# Refining a minibinder against LacA, one side chain at a time

The target is the LacA subunit of galactose-6-phosphate isomerase, from Staphylococcaceae.

Target sequence: MSIVIHSDAQSQELKDFILKSLADADYEIEDLSASSSAKTIDEITFEVTKYVQEHEGTKAIIIDKYGIAPFILANKQKNIIAATVSDEQSAKMTHRHNNTNVIVLGSEVVGKLNALNCVKAFLKAGYDAGRHQIRIDMLNSLC

Starting minibinder: QRYRMSAEELFRLLVRIILDPIDENPDPEYVYQIVRHIARRAVRILRRQGDEDADQVFFIVQIVFARHVPV

This is the structural model for those sequences.
Amino acid sequence: MSIVIHSDAQSQELKDFILKSLADADYEIEDLSASSSAKTIDEITFEVTKYVQEHEGTKAIIIDKYGIAPFILANKQKNIIAATVSDEQSAKMTHRHNNTNVIVLGSEVVGKLNALNCVKAFLKAGYDAGRHQIRIDMLNSLC
Amino acid sequence: QRYRMSAEELFRLLVRIILDPIDENPDPEYVYQIVRHIARRAVRILRRQGDEDADQVFFIVQIVFARHVPV
Repeated sequence: MSIVIHSDAQSQELKDFILKSLADADYEIEDLSASSSAKTIDEITFEVTKYVQEHEGTKAIIIDKYGIAPFILANKQKNIIAATVSDEQSAKMTHRHNNTNVIVLGSEVVGKLNALNCVKAFLKAGYDAGRHQIRIDMLNSLC
Repeated sequence: QRYRMSAEELFRLLVRIILDPIDENPDPEYVYQIVRHIARRAVRILRRQGDEDADQVFFIVQIVFARHVPV
């Protein structure tokens, strides 16, 4: 499974905490902010969604101040289902039920441990498919 | 209003509710909080009806908002 993470400048501390906390896990996480020249949240979001679109099966994490702009921008992109999450159960269930490939965290909204638990739950979750795909197909046909 | 609302009926209702605030208030964060509040109420209705997928509606409504709000 391919995994990427990105953040705006003010959320770098939370991003680094998550990466450090997962350093001993079996996840290979690519930090796109390490080599990125992106300055604005739309550029950051586009780098992530482009990577996800180009690498099937990728899960992505975007962190900004409130977790709203990346959520809006990412969902406008083809084959992207993004969710802002603020608790572990929501992070798990959005992937299980919606096949979410991008989660968004607000660094001013979630604490460090809560954010870490959201990322862990999202990365561990599998997509249930079945009847849930029917509702995703309805969403895509209406929007 | 029916005592049992389908996911499709809820989608159509929420699309109408979402579009009006977007036109009148360009602040996406404010409109997003209203949409989340409405979505939570919709989830409670579906759970009382025994819909096993009520939590999926909560996320899908937010995605409908994101796809329609201008940036």

All structures and binding effects here are predictions from computer-generated interfaces, not measurements.

## Candidate 1: p.Arg67Leu

Arg67, in the binder's third helix, hydrogen-bonds to the target's Asn140 and to the backbone of Asn75 and Ile80. It also rests against Asn75, Leu139 and Cys143.

On this prediction, p.Arg67Leu would make binding weaker. The variant has no reliable bound arrangement, so the starting design remains the current lead. Leucine offers a greasy surface, but it probably lacks the reach and the hydrogen-bond donors this site calls for.

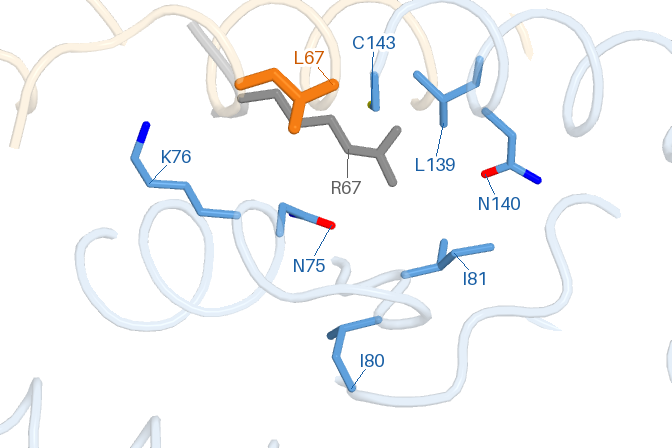
The p.Arg67Leu site near target Asn75, Ile80, Leu139 and Asn140, with the old side chain gray, the new one orange and target residues blue. Here and below, any dashes link polar atoms that lie close in one sampled model; only those that persist from model to model count as bonds in the text.

## Candidate 2: p.Glu29Asn

Glu29, in the binder's second helix, leans on the target's Ile68.

The predicted change in binding for p.Glu29Asn is essentially nil, and the current lead stays. The shorter asparagine makes no consistent target contact, while binder Phe11, Arg12 and Val15 pick up target Leu139, Met138 and Leu142, respectively. A glutamate beside an isoleucine may have had little to offer anyway.

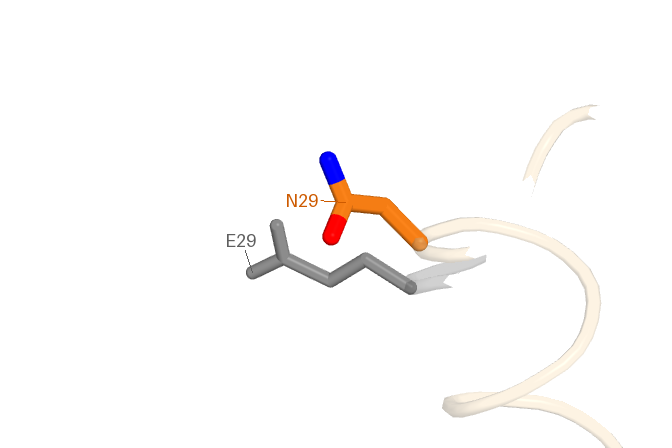
The p.Glu29Asn site, with the old binder laid onto the new pose and no target residue close enough to draw.

## Candidate 3: p.Ile63Phe

Ile63, in the binder's third helix, nestles against the target's Asn75 and Leu139.

Predicted affinity for the p.Ile63Phe variant goes down, and it is dropped. No convincing complex emerges. Both residues are hydrophobic, so shape is the likely problem: a broad, rigid ring may not fit where a compact branched chain does.

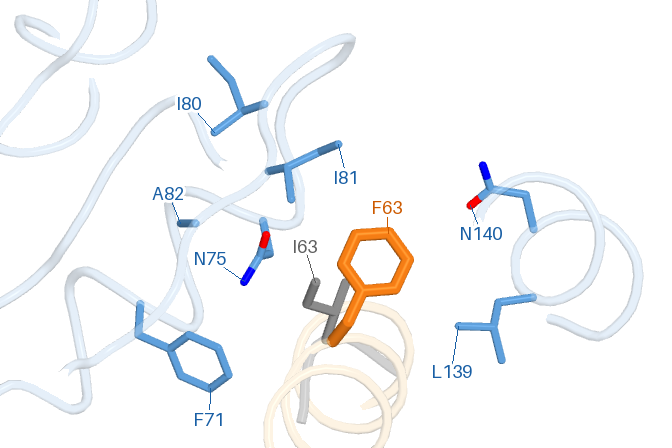
The p.Ile63Phe site, with target residues including Phe71, Asn75 and Leu139.

## Candidate 4: p.Asp53Lys

Asp53, in the loop before the binder's third helix, lies against the target's Arg131 and forms salt bridges with it and with Arg135.

In the model, p.Asp53Lys would weaken binding, so the aspartate stays. The binder's placement becomes uncertain. Reversing the charge beside these arginines presumably turns attraction into repulsion.

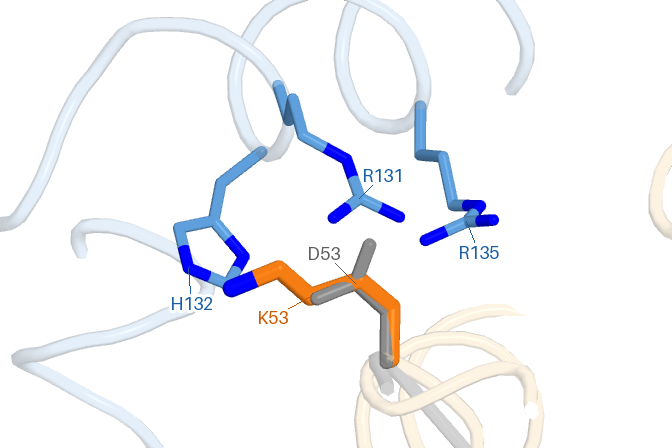
The p.Asp53Lys site, with target Arg131, His132 and Arg135.

## Candidate 5: p.Ile60Leu

Ile60, in the binder's third helix, touches the target's Arg135 and Leu139.

The computed effect of p.Ile60Leu is a large increase in binding, and this becomes the current lead. Leu60 keeps Arg135 but leaves Leu139, which binder Phe11 now reaches. Binder Glu8 settles against Arg135 and forms a salt bridge, while binder Asp51 loses its bridge to that arginine.

Leucine branches farther from the backbone than isoleucine and generally suits helices better. That small difference may let the first and third helices sit more comfortably around Arg135.

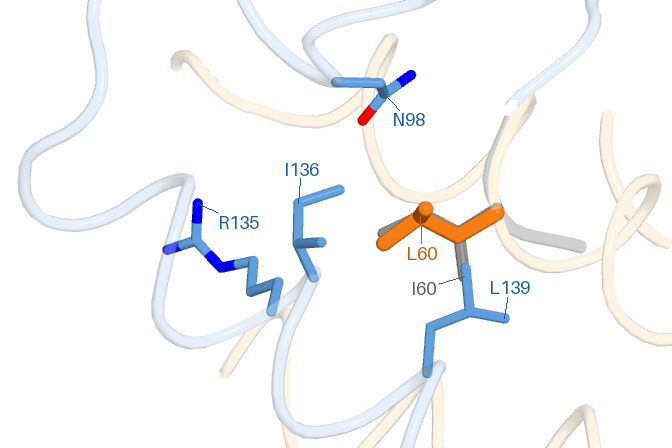
The p.Ile60Leu site, with target Asn98, Arg135, Ile136 and Leu139.

## Candidate 6: p.Glu52Leu

In the current lead, the binder's loop residue Glu52 only grazes the target's His97 and Arg131.

Predicted affinity for the p.Glu52Leu variant falls, and it is set aside. Leucine just brushes Arg131. Binder Glu8 loses its packing against Arg135, and binder Gln56 loses its packing against His97 and a hydrogen bond to His132. Even with little direct contact, a negative charge may be useful near this arginine-bearing patch.

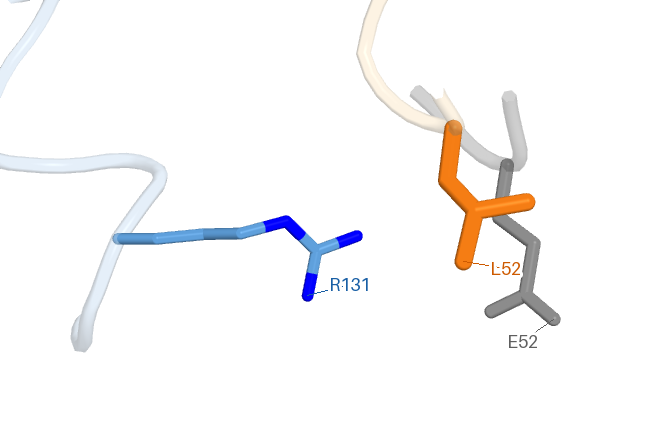
The p.Glu52Leu site, with target Arg131.

## Candidate 7: p.Glu52Trp

The same binder glutamate, at the fringe of target His97 and Arg131, now gives way to a large aromatic.

On this prediction, p.Glu52Trp would make binding weaker, so Glu52 is retained. Tryptophan finds no lasting partner. Binder Ile63 gains target Phe71, but binder Asp55 and Gln56 lose contacts with His97. Together with the leucine result, this suggests the loop has more use for charge than for hydrophobic surface.

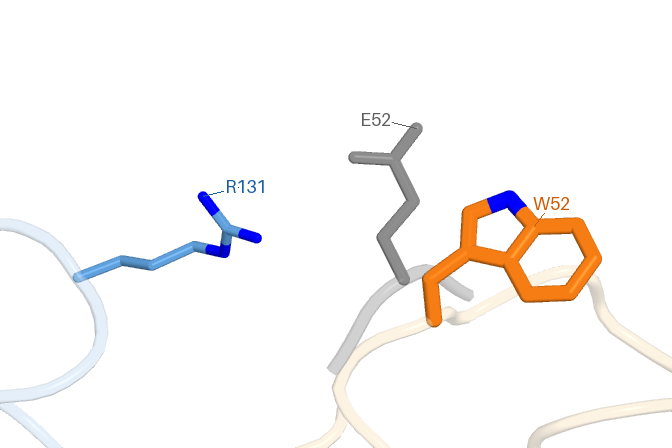
The p.Glu52Trp site, with target Arg131.

## Candidate 8: p.Ala66Tyr

Ala66, late in the binder's third helix, tucks against the target's Phe71, Ile72 and Asn75. Its backbone hydrogen-bonds to Lys76.

The predicted change for p.Ala66Tyr is a decrease in binding, and the current lead stands. Tyrosine keeps Phe71 and Ile72 but loses Asn75 and the hydrogen bond. Contacts shift farther away too: binder Leu60 gains target Ile136, while binder Glu8 stops packing against Arg135 and Met138. The ring probably needs more room than is available, nudging the whole binder.

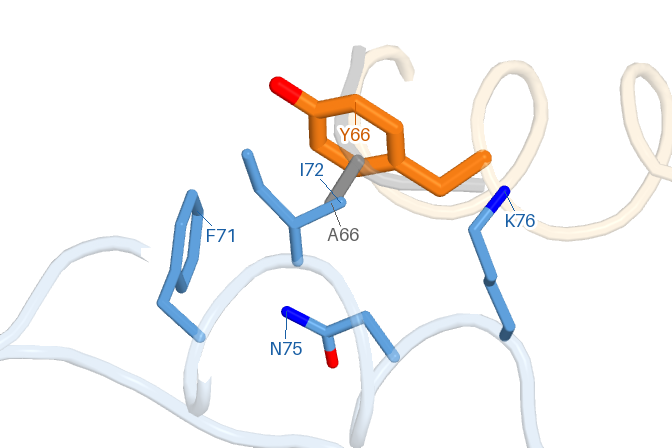
The p.Ala66Tyr site, with target Phe71, Ile72, Asn75 and Lys76.

## Candidate 9: p.Val69Phe

Val69, in the binder's tail, sits on the target's Ile72 and hydrogen-bonds through its backbone to Lys76.

Predicted affinity for the p.Val69Phe variant goes down, so valine stays. Phenylalanine makes the same contacts, which leaves the decline unexplained. Its extra bulk brings no new partner.

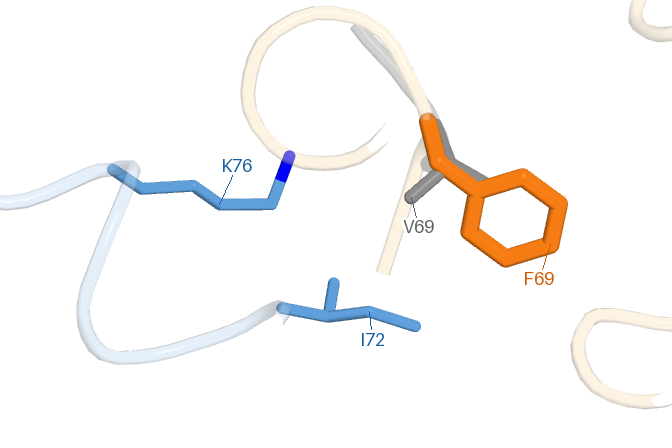
The p.Val69Phe site, with target Ile72 and Lys76.

## Candidate 10: p.Glu29His

In the current lead, Glu29 of the binder's second helix has only a glancing contact with target Ile68.

By this calculation, p.Glu29His would leave binding about the same, and it is not adopted. Histidine skims Ile68 just as lightly. The position seems too peripheral for its charge or shape to matter much.

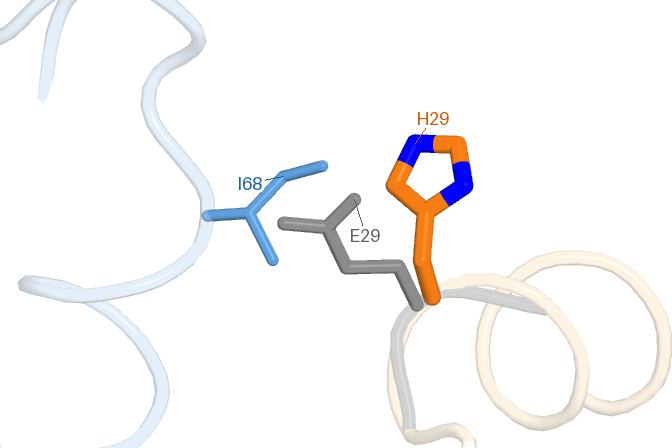
The p.Glu29His site, with target Ile68.

## Candidate 11: p.Arg67Leu

This replacement returns, now alongside Leu60. Binder Arg67 still hydrogen-bonds to target Asn140 and the Asn75 and Ile80 backbone, and lies against Asn75, Leu139 and Cys143.

The computed effect of p.Arg67Leu is a large decrease in binding, and Arg67 stays. Again there is no trustworthy bound arrangement. Seeing this in both backgrounds supports the idea that arginine's long stem and polar tip anchor this end of the helix.

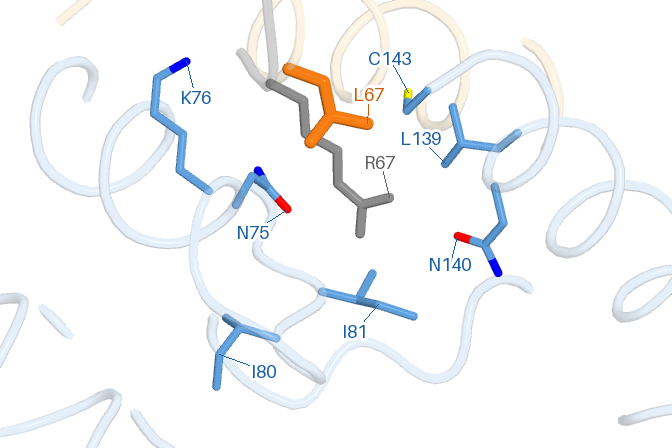
The p.Arg67Leu site, with target residues including Asn75, Ile80, Asn140 and Cys143.

## Candidate 12: p.Leu60Ala

Leu60, in the binder's third helix, presses on the target's Arg135.

Predicted affinity for the p.Leu60Ala variant drops, so leucine is kept. Alanine scarcely reaches target Asn98 and Leu139. Binder Gln56 adds contacts with Asn98, but the Glu8 packing against Arg135 and the Phe11 contact with Leu139, both of which arrived with leucine, disappear. Alanine is an excellent helix former, so leucine's advantage probably depends on size and shape as well.

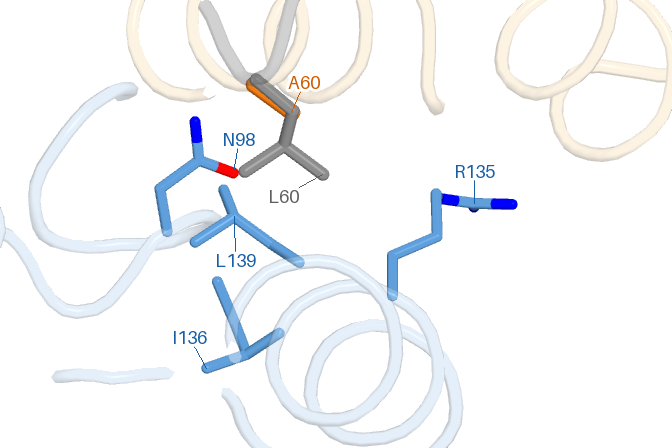
The p.Leu60Ala site, with target Asn98, Arg135, Ile136 and Leu139.

## Candidate 13: p.Ala66Asp

Binder Ala66 lies against target Phe71, Ile72 and Asn75, with its backbone bonded to Lys76. Here its methyl group acquires a carboxylate.

On this prediction, p.Ala66Asp would make binding much weaker, and it is dropped. The model cannot place the binder with confidence. Pushing a charge into a snug, largely hydrophobic spot is probably costly, even with Lys76 nearby.

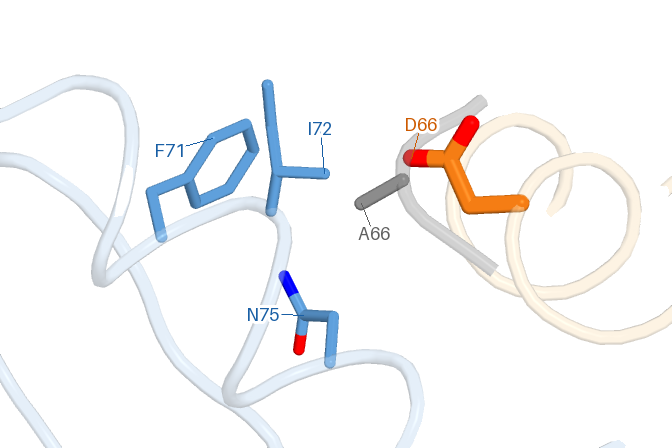
The p.Ala66Asp site, with target Phe71, Ile72 and Asn75.

## Candidate 14: p.Glu29Ala

Binder Glu29, lightly touching target Ile68, is trimmed to a methyl group.

The predicted change in binding for p.Glu29Ala is negligible, and the current lead is unchanged. Alanine has no persistent target contact, and binder Tyr32 slips off target Phe71. With asparagine, histidine and alanine all tolerated, this side chain appears to contribute little.

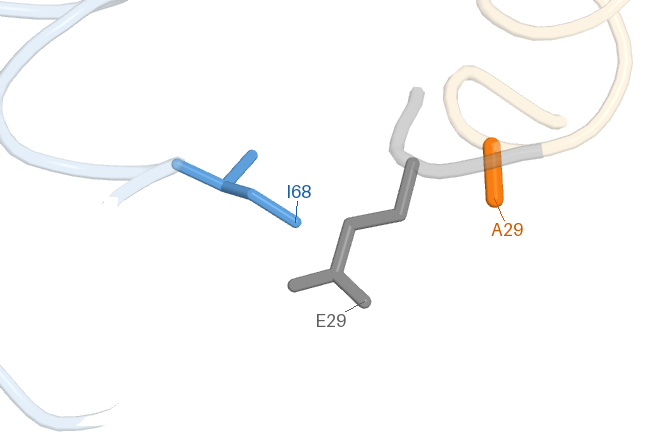
The p.Glu29Ala site, with target Ile68.

## Candidate 15: p.Ala66Gly

This replacement removes the methyl group with which binder Ala66 meets target Phe71, Ile72 and Asn75.

Predicted affinity for the p.Ala66Gly variant falls sharply, so alanine stays. Only the backbone hydrogen bond to Lys76 survives here. The binder's first helix gains some contacts and loses another, and binder Asp55 lets go of target His97. Glycine probably leaves a gap and loosens the helix. Given tyrosine and aspartate too, the site seems to need a small nonpolar side chain.

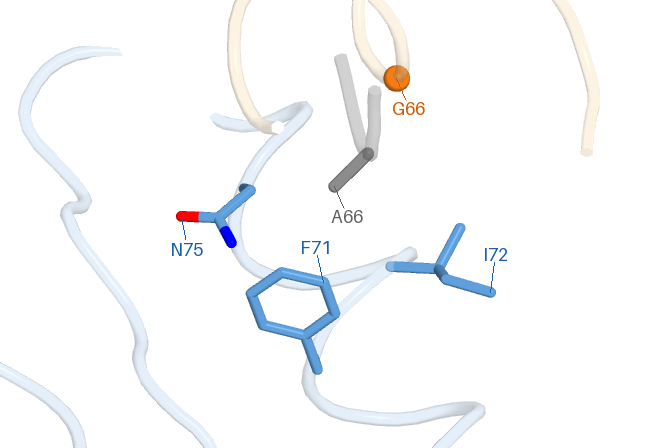
The p.Ala66Gly site, with target Phe71, Ile72 and Asn75.

## Candidate 16: p.Glu8Asp

Glu8, in the binder's first helix, rests against the target's Arg135 and Met138 and forms a salt bridge with Arg135.

In the model, p.Glu8Asp would make binding no different to speak of, and it is not carried forward. Aspartate preserves the salt bridge and the Met138 contact but no longer packs against Arg135. Elsewhere, binder Arg67 loses its bond to the Ile80 backbone. Either acid seems able to pair with the flexible arginine.

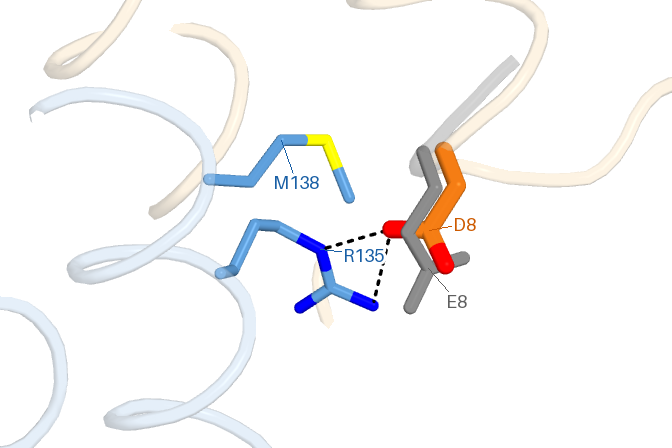
The p.Glu8Asp site, with target Arg135 and Met138.

## Candidate 17: p.Gln33Phe

Gln33, in the binder's second helix, has no regular contact with the target.

The computed effect of p.Gln33Phe is a large increase in binding, and it joins Leu60 in the current lead. The ring lands on target Ile68. Binder Ala7, Leu60 and Gln62 also gain target Arg135, Asn98 and Phe71, respectively. One helical turn from position 29, phenylalanine likely covers a hydrophobic surface that the polar glutamine left unused.

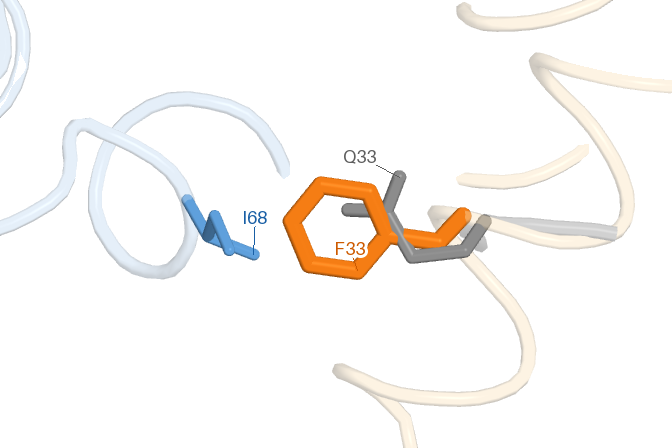
The p.Gln33Phe site, with target Ile68.

## Candidate 18: p.Phe59Thr

Phe59, in the binder's third helix, lies across the target's Ala83, Ser90 and Thr94.

Predicted affinity for the p.Phe59Thr variant goes up, making it the current lead. Threonine gives up those contacts and touches target Asn98 instead. Binder Leu60 trades Asn98 for Ile136, binder Ile63 gains Phe71, and binder Gln56 loses a hydrogen bond to His132. A smaller, polar side chain may suit these partly polar surroundings and let neighboring residues settle in.

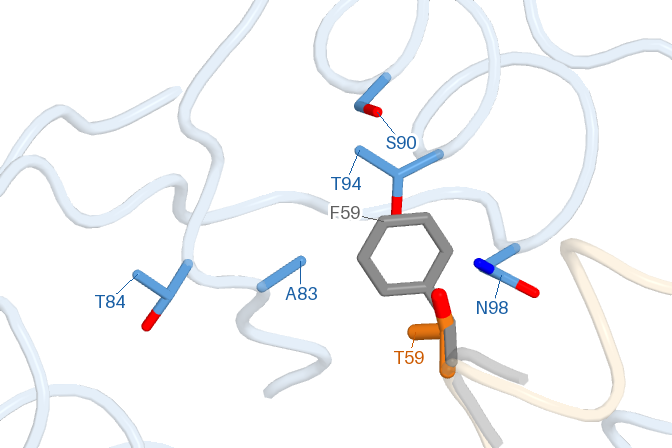
The p.Phe59Thr site, with target Ala83, Thr84, Ser90, Thr94 and Asn98.

## The resulting design

The best design overall is p.Gln33Phe + p.Phe59Thr + p.Ile60Leu. It has a confidently modelled interface and is predicted to bind far better than the starting minibinder.

Final sequence: QRYRMSAEELFRLLVRIILDPIDENPDPEYVYFIVRHIARRAVRILRRQGDEDADQVFTLVQIVFARHVPV

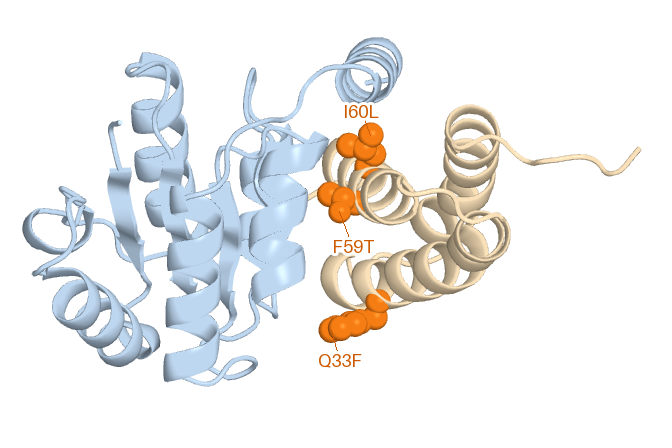
The whole final complex, with the target pale blue, the binder pale orange and side chains that differ from the start shown as orange spheres.

## What LacA wants from a binder

The predictions favor a closely fitted third helix. Binder Arg67 supplies hydrogen bonds to target Asn75, Ile80 and Asn140, and Ala66 fills the small space by Phe71 and Ile72. Position 63 prefers isoleucine to phenylalanine, position 60 prefers leucine to isoleucine or alanine, and position 59 prefers threonine to phenylalanine.

Around target Arg131 and Arg135, they favor acids: binder Glu52, Asp53, and either glutamate or aspartate at position 8. Target Ile68 rewards a phenylalanine at binder position 33, whereas position 29 accepts every replacement tried. Binder Phe11 covers target Met138, Leu139 and Leu142, and binder Asp55 and Gln56 hydrogen-bond around His97 and Asn98, though those positions were never varied.

The predictions argue against aromatic bulk at binder positions 63, 66 and 69, glycine or aspartate at 66, hydrophobic residues at 52, a positive charge at 53, and trading the polar reach of Arg67 for leucine.